One glutamate gives this target much of its character. It sits on a strand with a second glutamate nearby, while a cluster of phenylalanines lines another part of the same site. A binder here has to satisfy both charge and grease.

The target is an acetyltransferase of the GNAT family, from Catonella, and the sequence shown may be only one domain of it. The binder is a nanobody, numbered sequentially along the chain shown. Every structure and every outcome in this talk was computed, and none was measured.

Target sequence: MRIETKRFIIRKMKESDAEALFAMFSDAETMRFIEPVFTFEKTKKFIKEAGLCEEPLVWALEEKKTGRVIGQIIFHKYDDKRYEIGWIINKAYWHLGIADEVTKALIDFANENNINGLIIECAGAQEITKHIAKKNGFNMISEGGLSIFEKFCN

Starting nanobody: QVQLQESGGGLVQAGGSLRLSCAASGSIFSSYDMGWYRQAPGKQRELVAAIESDDDTNYANSVKGRFTISRDNAANTVYLQMNSLKPEDTAVYYCNVSQRIAGARIPQYWGQGTQVTVSS

Here is the predicted structure of the unmutated complex.
Amino acid sequence: MRIETKRFIIRKMKESDAEALFAMFSDAETMRFIEPVFTFEKTKKFIKEAGLCEEPLVWALEEKKTGRVIGQIIFHKYDDKRYEIGWIINKAYWHLGIADEVTKALIDFANENNINGLIIECAGAQEITKHIAKKNGFNMISEGGLSIFEKFCN
Amino acid sequence: QVQLQESGGGLVQAGGSLRLSCAASGSIFSSYDMGWYRQAPGKQRELVAAIESDDDTNYANSVKGRFTISRDNAANTVYLQMNSLKPEDTAVYYCNVSQRIAGARIPQYWGQGTQVTVSS
């Protein structure tokens, strides 16, 4: 998968992405609602297992202007007809409309590739994520340990 | 190499109860999330209930208050207690096992499903 937005490229991960991804995964504020921070070794293992495998679950978000990896994109099969999407963005790049830009691009990709629906899962306290989901036409289908949102794609 | 086998489905009258079980063979650890999904004819598969490795639960709005998910890690088994059943609960129910790591769900394992039919 390779998706271009106005400012970014969503692409397959590389082993050389480890330092940029580690900068995000080791930041306590970035990981607050996700899980305990990663070590560098855990980051490399995660890249190999989830990003470099034959059917990747996660993808690199690269800024076109600089070539820097500034985020991780979640895009993988959720069930027989739906895909899960998500993002983790480098804190230095927050509040720049990036999650919304990526979400719109993933919706367009899903429509172009006969994907019937998209799922967003987040912790209930992730209000910005919930806002982006609602803004982009997702509806909440479950609330509990996670808030789970769904959008049908045509 | 995990295999999931659902049981406990069947035919029940509206207002009745059923308990589904999903037994996992192979190496399933308490670190996994477990869940139940369902698919009615002509509809998309939907989440019914999930129980995370830390025992936090999630329920679809349509079943909240009527269904209860639980797990027995020693038996590698997840249960779905379904009370106050309605005709719209009629579906094939699938067991699922996964982990969440940096937001992604890996690994994912699915059962073959068990039919639940609720007559009016």

That glutamate is the target's Glu121, and its neighbor is Glu84. In the starting model, Arg105 in the binder's CDR3 formed a salt bridge with Glu121. Further along CDR3, Ile101 and Ala102 sat among the target's Phe25, Phe38 and Phe46. CDR2 covered a different patch, the loop from Ser142 to Gly145 and the start of the strand at Leu146. There Asn58 did much of the work, with side-chain hydrogen bonds to Ser142 and to the backbone of Gly145 and Leu146.

The starting nanobody was our first template. Each mutant was compared with the template of the moment, and replaced it only if it ranked better.

## Mutant 1: positions 101 and 102

Two CDR3 replacements came together: isoleucine 101 to arginine and alanine 102 to valine. Ile101 had packed against Phe38 and Phe46. Ala102 had touched those two and Phe25, and its backbone hydrogen-bonded to Glu35 and Gln72. The mutant ranked worse in the calculation, so the template stayed. Neither new side chain could be placed reliably. A likely reason is the arginine's charge among phenylalanines, though the pair cannot be separated.

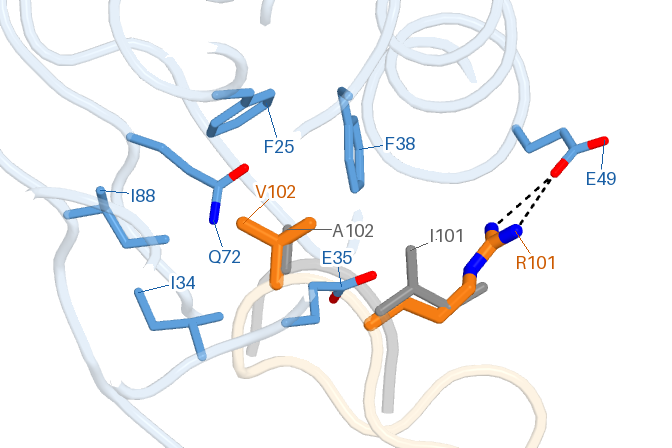
Binder isoleucine 101 to arginine and alanine 102 to valine, old side chains in gray and new in orange, with target residues including Phe25, Phe38 and Gln72 in blue. Here and below, any dashes link polar atoms that lie close in one sampled model; the text goes by what most predictions agree on, which may be fewer bonds.

## Mutant 2: position 59

Next came tyrosine 59 to phenylalanine, in CDR2. Tyr59 had met the target through its backbone, with a hydrogen bond to Ser142. The predicted effect was positive, and Phe59 entered the template. The backbone bond to Ser142 remained, so removing the hydroxyl cost no visible contact. Elsewhere, Arg105 added a salt bridge to Glu84, while Gln44 lost its contact with Phe152. Why a change at 59 should have brought this about, the contacts don't say.

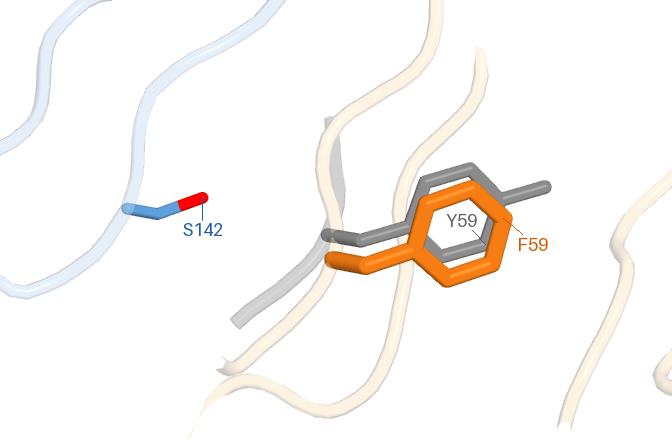
Binder tyrosine 59 to phenylalanine, shown beside the target's Ser142.

## Mutant 3: position 105

This replacement was arginine 105 to tryptophan, in CDR3. In the template, Arg105 formed salt bridges with both Glu84 and Glu121, lay against His76, and hydrogen-bonded to it through its backbone. The calculation strongly disfavored the mutant, and the template was unchanged. Trp105 had no trustworthy position in the model. Tryptophan is large and uncharged, so it probably left two acidic residues without their positive partner.

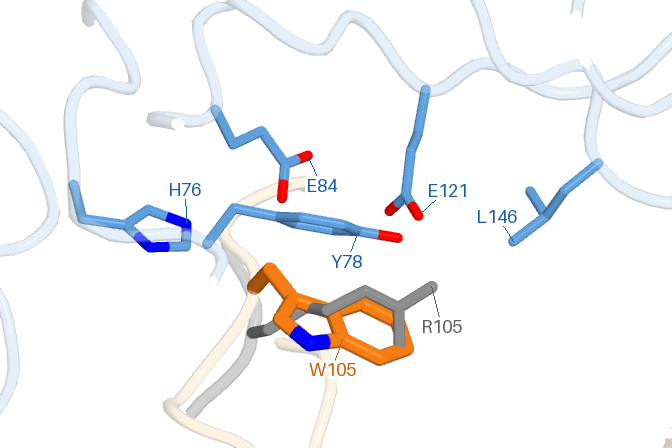
Binder arginine 105 to tryptophan, with the target's His76, Glu84 and Glu121 among the residues drawn.

## Mutant 4: position 58

Here asparagine 58, in CDR2, became alanine. Asn58 still had its side-chain bonds to Ser142 and to the backbone of Gly145 and Leu146, and it packed on Gly144 and Leu146. The mutant ranked far worse, and Asn58 stayed. Ala58 rested only on Leu146 and Ile148. The backbone bonds from Thr57 to Gly145 and from Phe59 to Ser142 disappeared too. New contacts from Lys64 to Glu143, and from Arg100 to Glu84 and Glu121, did not make up for it. Alanine has no polar group to offer, which probably explains much of the predicted loss.

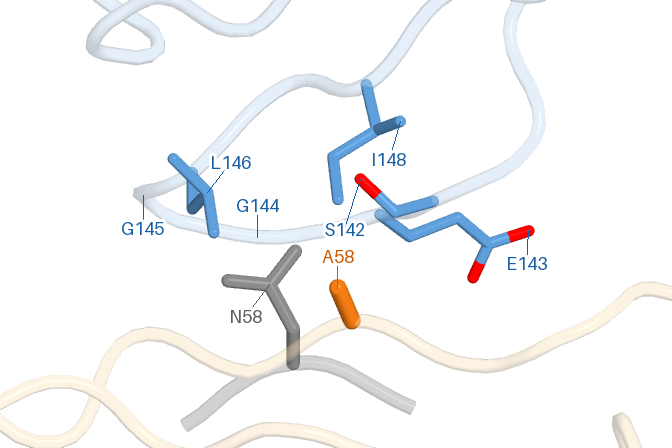
Binder asparagine 58 to alanine, facing the target's Ser142, Gly145, Leu146 and Ile148.

## Mutant 5: positions 56 and 58

Two CDR2 replacements arrived at once: aspartate 56 to alanine and asparagine 58 to aspartate. Asp56 had packed on Gly145, and Asn58 held the bonds just described. Again the predicted effect was strongly negative, and neither replacement was kept. The model settled on no clear placement for either residue. Asp58 brought a negative charge close to the target's Glu143, which may have hurt, but the loss of Asp56 could have contributed as well.

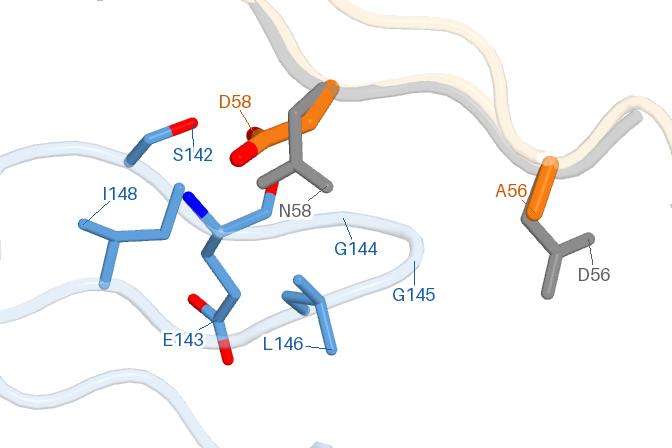
Binder asparagine 58 to aspartate and aspartate 56 to alanine, laid onto the earlier design's pose near the target's Ser142, Glu143 and Gly145.

## Mutant 6: positions 52 and 105

This mutant paired glutamate 52 to isoleucine, in CDR2, with arginine 105 to aspartate, in CDR3. Glu52 had packed on Gly145 and Leu146, while Arg105 held its two salt bridges and its contacts with His76. It ranked far worse than the template, which carried on as before. Neither new residue was confidently positioned. An aspartate facing Glu84 and Glu121 should repel them, a plausible cause, although the change at 52 was never separated from it here.

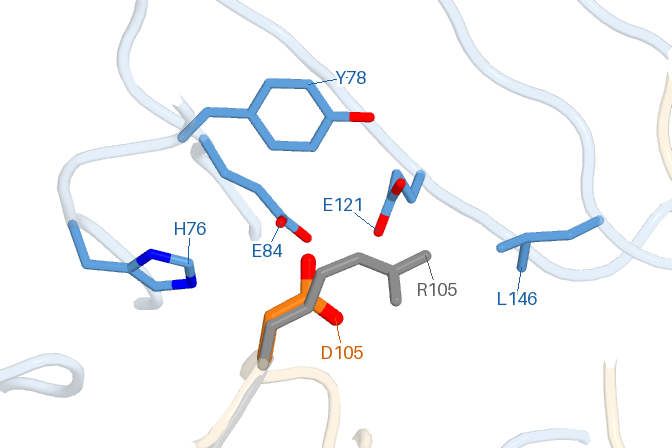
Binder arginine 105 to aspartate, near the target's His76, Glu84 and Glu121.

## Mutant 7: positions 58 and 104

Now asparagine 58 to serine, in CDR2, was combined with alanine 104 to valine, in CDR3. Asn58 had its familiar bonds, while Ala104 made only slight contact with Val58, Ile74 and His76 of the target. The calculation favored this mutant, and both replacements joined the template.

Ser58 gave up the bond to Ser142 but kept those to the backbone of Gly145 and Leu146. Val104 now packed on Phe46, Leu57 and Ile74. Around them, Leu47 reached Ile148, and the backbones of Phe59 and Asn61 paired with those of Glu143 and Ile141. Tyr37 let go of Tyr78, and Glu52 of Gly145. Valine's extra greasy surface is a reasonable explanation, but the two replacements share the credit.

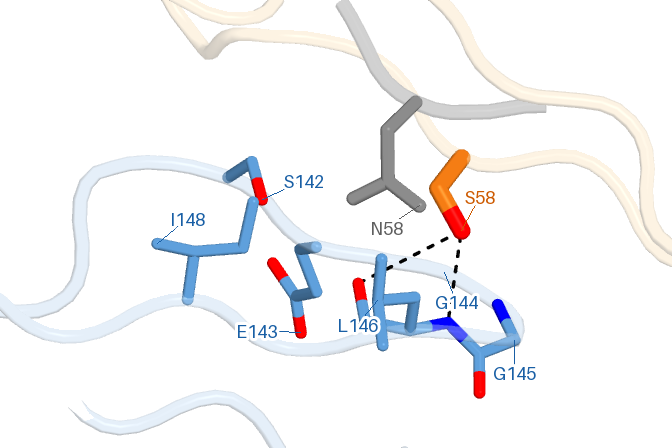
Binder asparagine 58 to serine, with the target's Ser142, Gly144, Gly145 and Leu146 nearby.

## Mutant 8: position 106

In CDR3, isoleucine 106 became histidine. Ile106 had packed on the target's Ala50 and Leu57. The mutant ranked worse, so isoleucine remained. His106 still touched Leu57 but no longer Ala50. Histidine is more polar than isoleucine, and that probably suited this greasy contact less well.

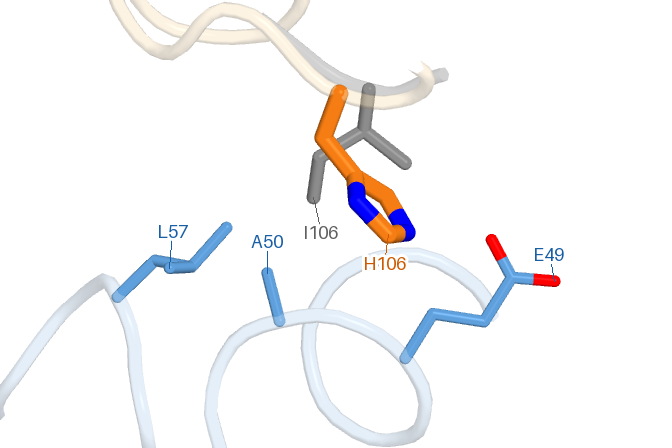
Binder isoleucine 106 to histidine, beside the target's Glu49, Ala50 and Leu57.

## Mutant 9: positions 58 and 59

Two neighbors in CDR2 changed together: serine 58 to threonine, and phenylalanine 59 back to tyrosine. Ser58 had bonded to the backbone of Gly145 and Leu146 and packed on Gly144 and Leu146. Phe59 had paired backbone to backbone with Glu143. The predicted effect was positive, and the template took up both.

Thr58 kept its two side-chain bonds and its packing on Leu146, and Tyr59 kept its backbone pairing. Glu52 regained Leu146, Asn61 packed on Ile141, and Arg100 formed a salt bridge with Glu121. Threonine offers both a hydroxyl and a methyl group, which may suit this spot, but the calculation did not separate it from Tyr59.

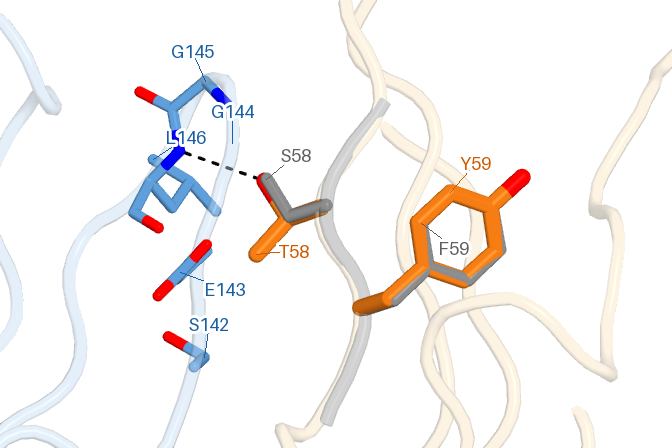
Binder serine 58 to threonine and phenylalanine 59 to tyrosine, near the target's Ser142, Glu143, Gly145 and Leu146.

## Mutant 10: position 52

The next replacement was glutamate 52 to valine, in CDR2. Glu52 had packed on Leu146 and made no other contact. The mutant ranked level with the template, and Glu52 was retained. Val52 held no lasting contact with the target, so the contact it replaced was probably worth little.

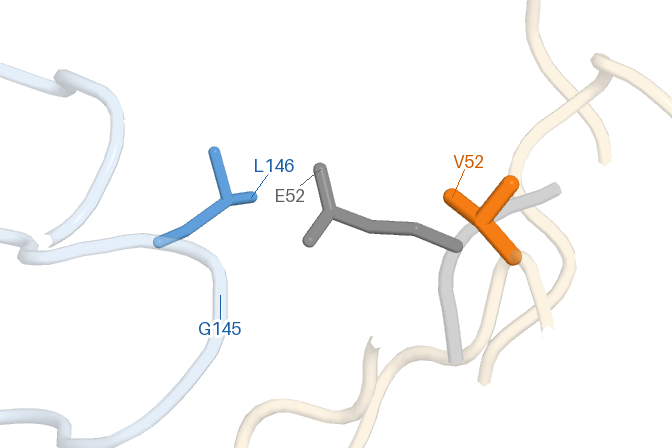
Binder glutamate 52 to valine, close to the target's Gly145 and Leu146.

## Mutant 11: positions 100 and 103

Two CDR3 replacements followed: arginine 100 to asparagine and glycine 103 to serine. Arg100 had its salt bridge to Glu121, while Gly103 lightly brushed Ile34, Glu35, Ile74 and Glu84. The calculation disfavored the mutant heavily, and the template stood. Neither new side chain found a dependable place. Asparagine carries no charge to answer Glu121, a likely part of the problem, but Ser103 cannot be cleared.

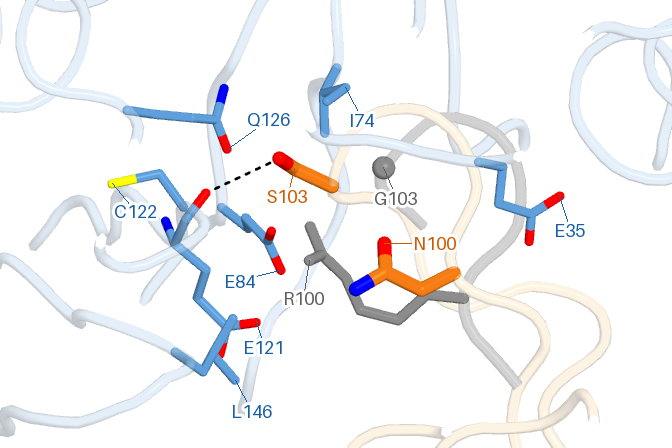
Binder arginine 100 to asparagine and glycine 103 to serine, among target residues including Glu35, Ile74, Glu84 and Glu121.

## Mutant 12: positions 104 and 105

Here valine 104 became arginine and arginine 105 became phenylalanine, side by side in CDR3. Val104 had packed on Phe46, Leu57 and Ile74, and Arg105 had its salt bridge to Glu121. The mutant ranked far worse and was not carried forward. The model was unsure where either residue belonged. Together they put charge near greasy residues and took it away from an acidic one, which probably served neither.

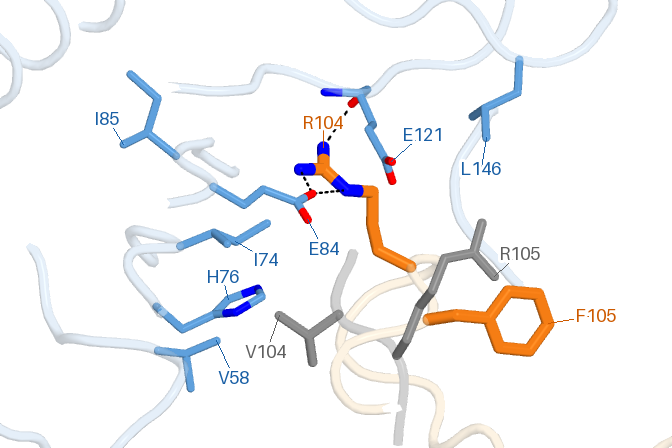
Binder valine 104 to arginine and arginine 105 to phenylalanine, with the target's Val58, Ile74, Glu84 and Glu121 among those drawn.

## Mutant 13: positions 57 and 58

In CDR2, threonine 57 to arginine came with threonine 58 to isoleucine. Thr57 had paired backbone to backbone with Gly145, and Thr58 had its two bonds and its contact with Leu146. The predicted effect was strongly negative, and both threonines stayed. Ile58 still packed on Leu146, but its side chain can form no hydrogen bonds. Arg57 merely skimmed Glu143, Gly144 and Gly145, and Leu47 lost Ile148. The missing hydroxyl at 58 is a fair suspect, with Arg57 a possible accomplice.

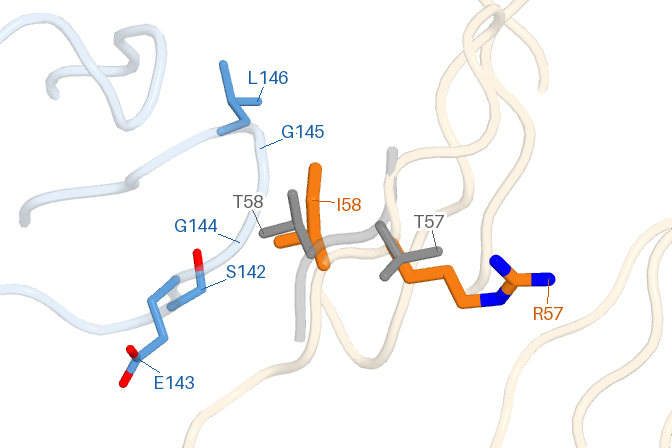
Binder threonine 57 to arginine and threonine 58 to isoleucine, facing the target's Glu143, Gly145 and Leu146.

## Mutant 14: position 104

This time valine 104 alone became tyrosine. Val104 still packed on Phe46, Leu57 and Ile74. The mutant ranked far worse, leaving valine in the template. Tyr104 could not be placed with any confidence. Tyrosine is much bulkier than valine, so it was probably too large for the space.

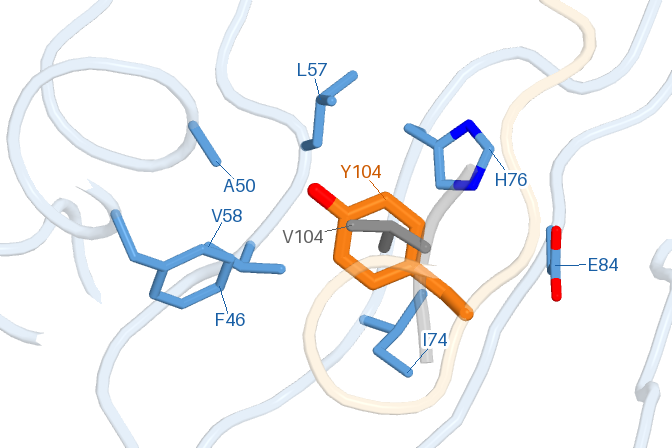
Binder valine 104 to tyrosine, near the target's Phe46, Leu57 and Ile74.

## Mutant 15: position 52

Glutamate 52 was now replaced by aspartate, which is shorter but keeps the charge. Glu52 still had only its contact with Leu146. The calculation saw essentially no change, and the template kept its glutamate. Asp52 held no stable contact either, which again suggests that this position mattered little.

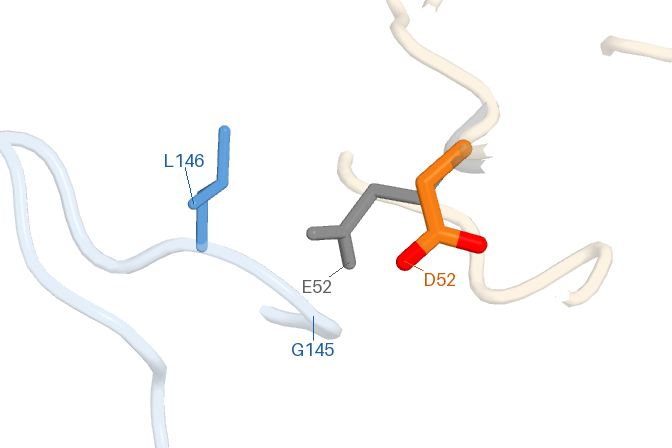
Binder glutamate 52 to aspartate, beside the target's Gly145 and Leu146.

## Mutant 16: position 101

Finally, isoleucine 101 in CDR3 became valine. Ile101 had packed on Phe38 and Phe46. The two ranked about equally, and isoleucine stayed. Val101 touched the same two phenylalanines, and Lys64 gained a contact with Glu143. Both side chains are compact and greasy, which probably explains the tie.

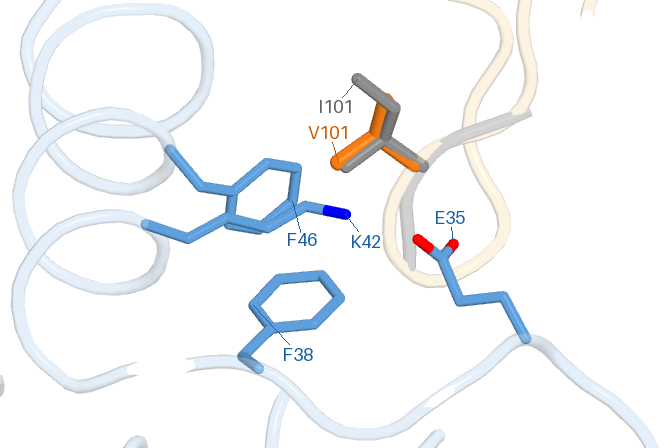
Binder isoleucine 101 to valine, near the target's Phe38, Lys42 and Phe46.

## The best design, and what this target wants

The best design was therefore the template left by mutant 9. It ranked far better than the starting nanobody, with a confidently predicted interface. Since Tyr59 had returned, it differed from the start at only two positions, Thr58 and Val104.

Final nanobody: QVQLQESGGGLVQAGGSLRLSCAASGSIFSSYDMGWYRQAPGKQRELVAAIESDDDTTYANSVKGRFTISRDNAANTVYLQMNSLKPEDTAVYYCNVSQRIAGVRIPQYWGQGTQVTVSS

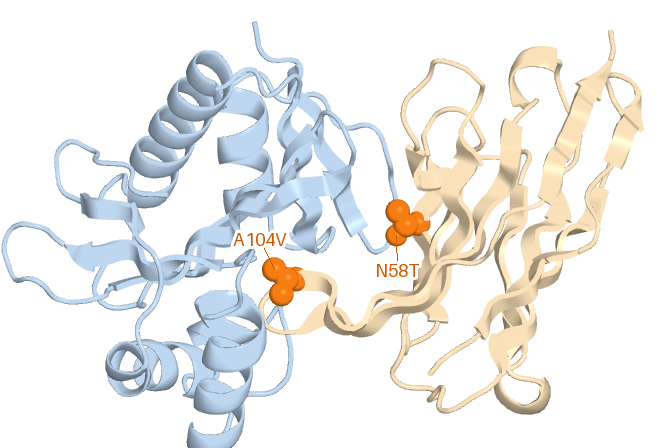
The whole final complex, with the target in pale blue, the binder in pale orange, and the side chains that differ from the start as orange spheres.

What did the predictions favor? Toward Glu121, positive charge. Arg105 was the clearest case: tryptophan alone was heavily disfavored, and aspartate and phenylalanine fared badly in pairs. Arg100 probably belongs with it, though it was tested only alongside Gly103.

Toward the target's Ser142 to Leu146, position 58 wanted a small, uncharged side chain that could hydrogen-bond to the backbone. Asparagine, serine and threonine all served, while alanine failed alone, and aspartate and isoleucine failed in company.

Near the phenylalanines, compact greasy side chains were favored. Isoleucine and valine were equivalent at 101, and isoleucine beat histidine at 106. At 104 valine looked good, though it arrived with Ser58, and tyrosine was too much. Arginine did poorly at 101 and at 104, each time with a partner.

Position 52 was forgiving. Position 59 remained open, because phenylalanine helped in one template and tyrosine came back with Thr58 in another. Positions 56, 57, 102 and 103 were changed only in pairs, so their own preferences are unknown.

In short, the predictions favored keeping the arginines opposite the acids, a small hydrogen-bonding residue at 58, and modest greasy side chains by the phenylalanines. They spoke against bulk at 104 and against losing the charge at 105.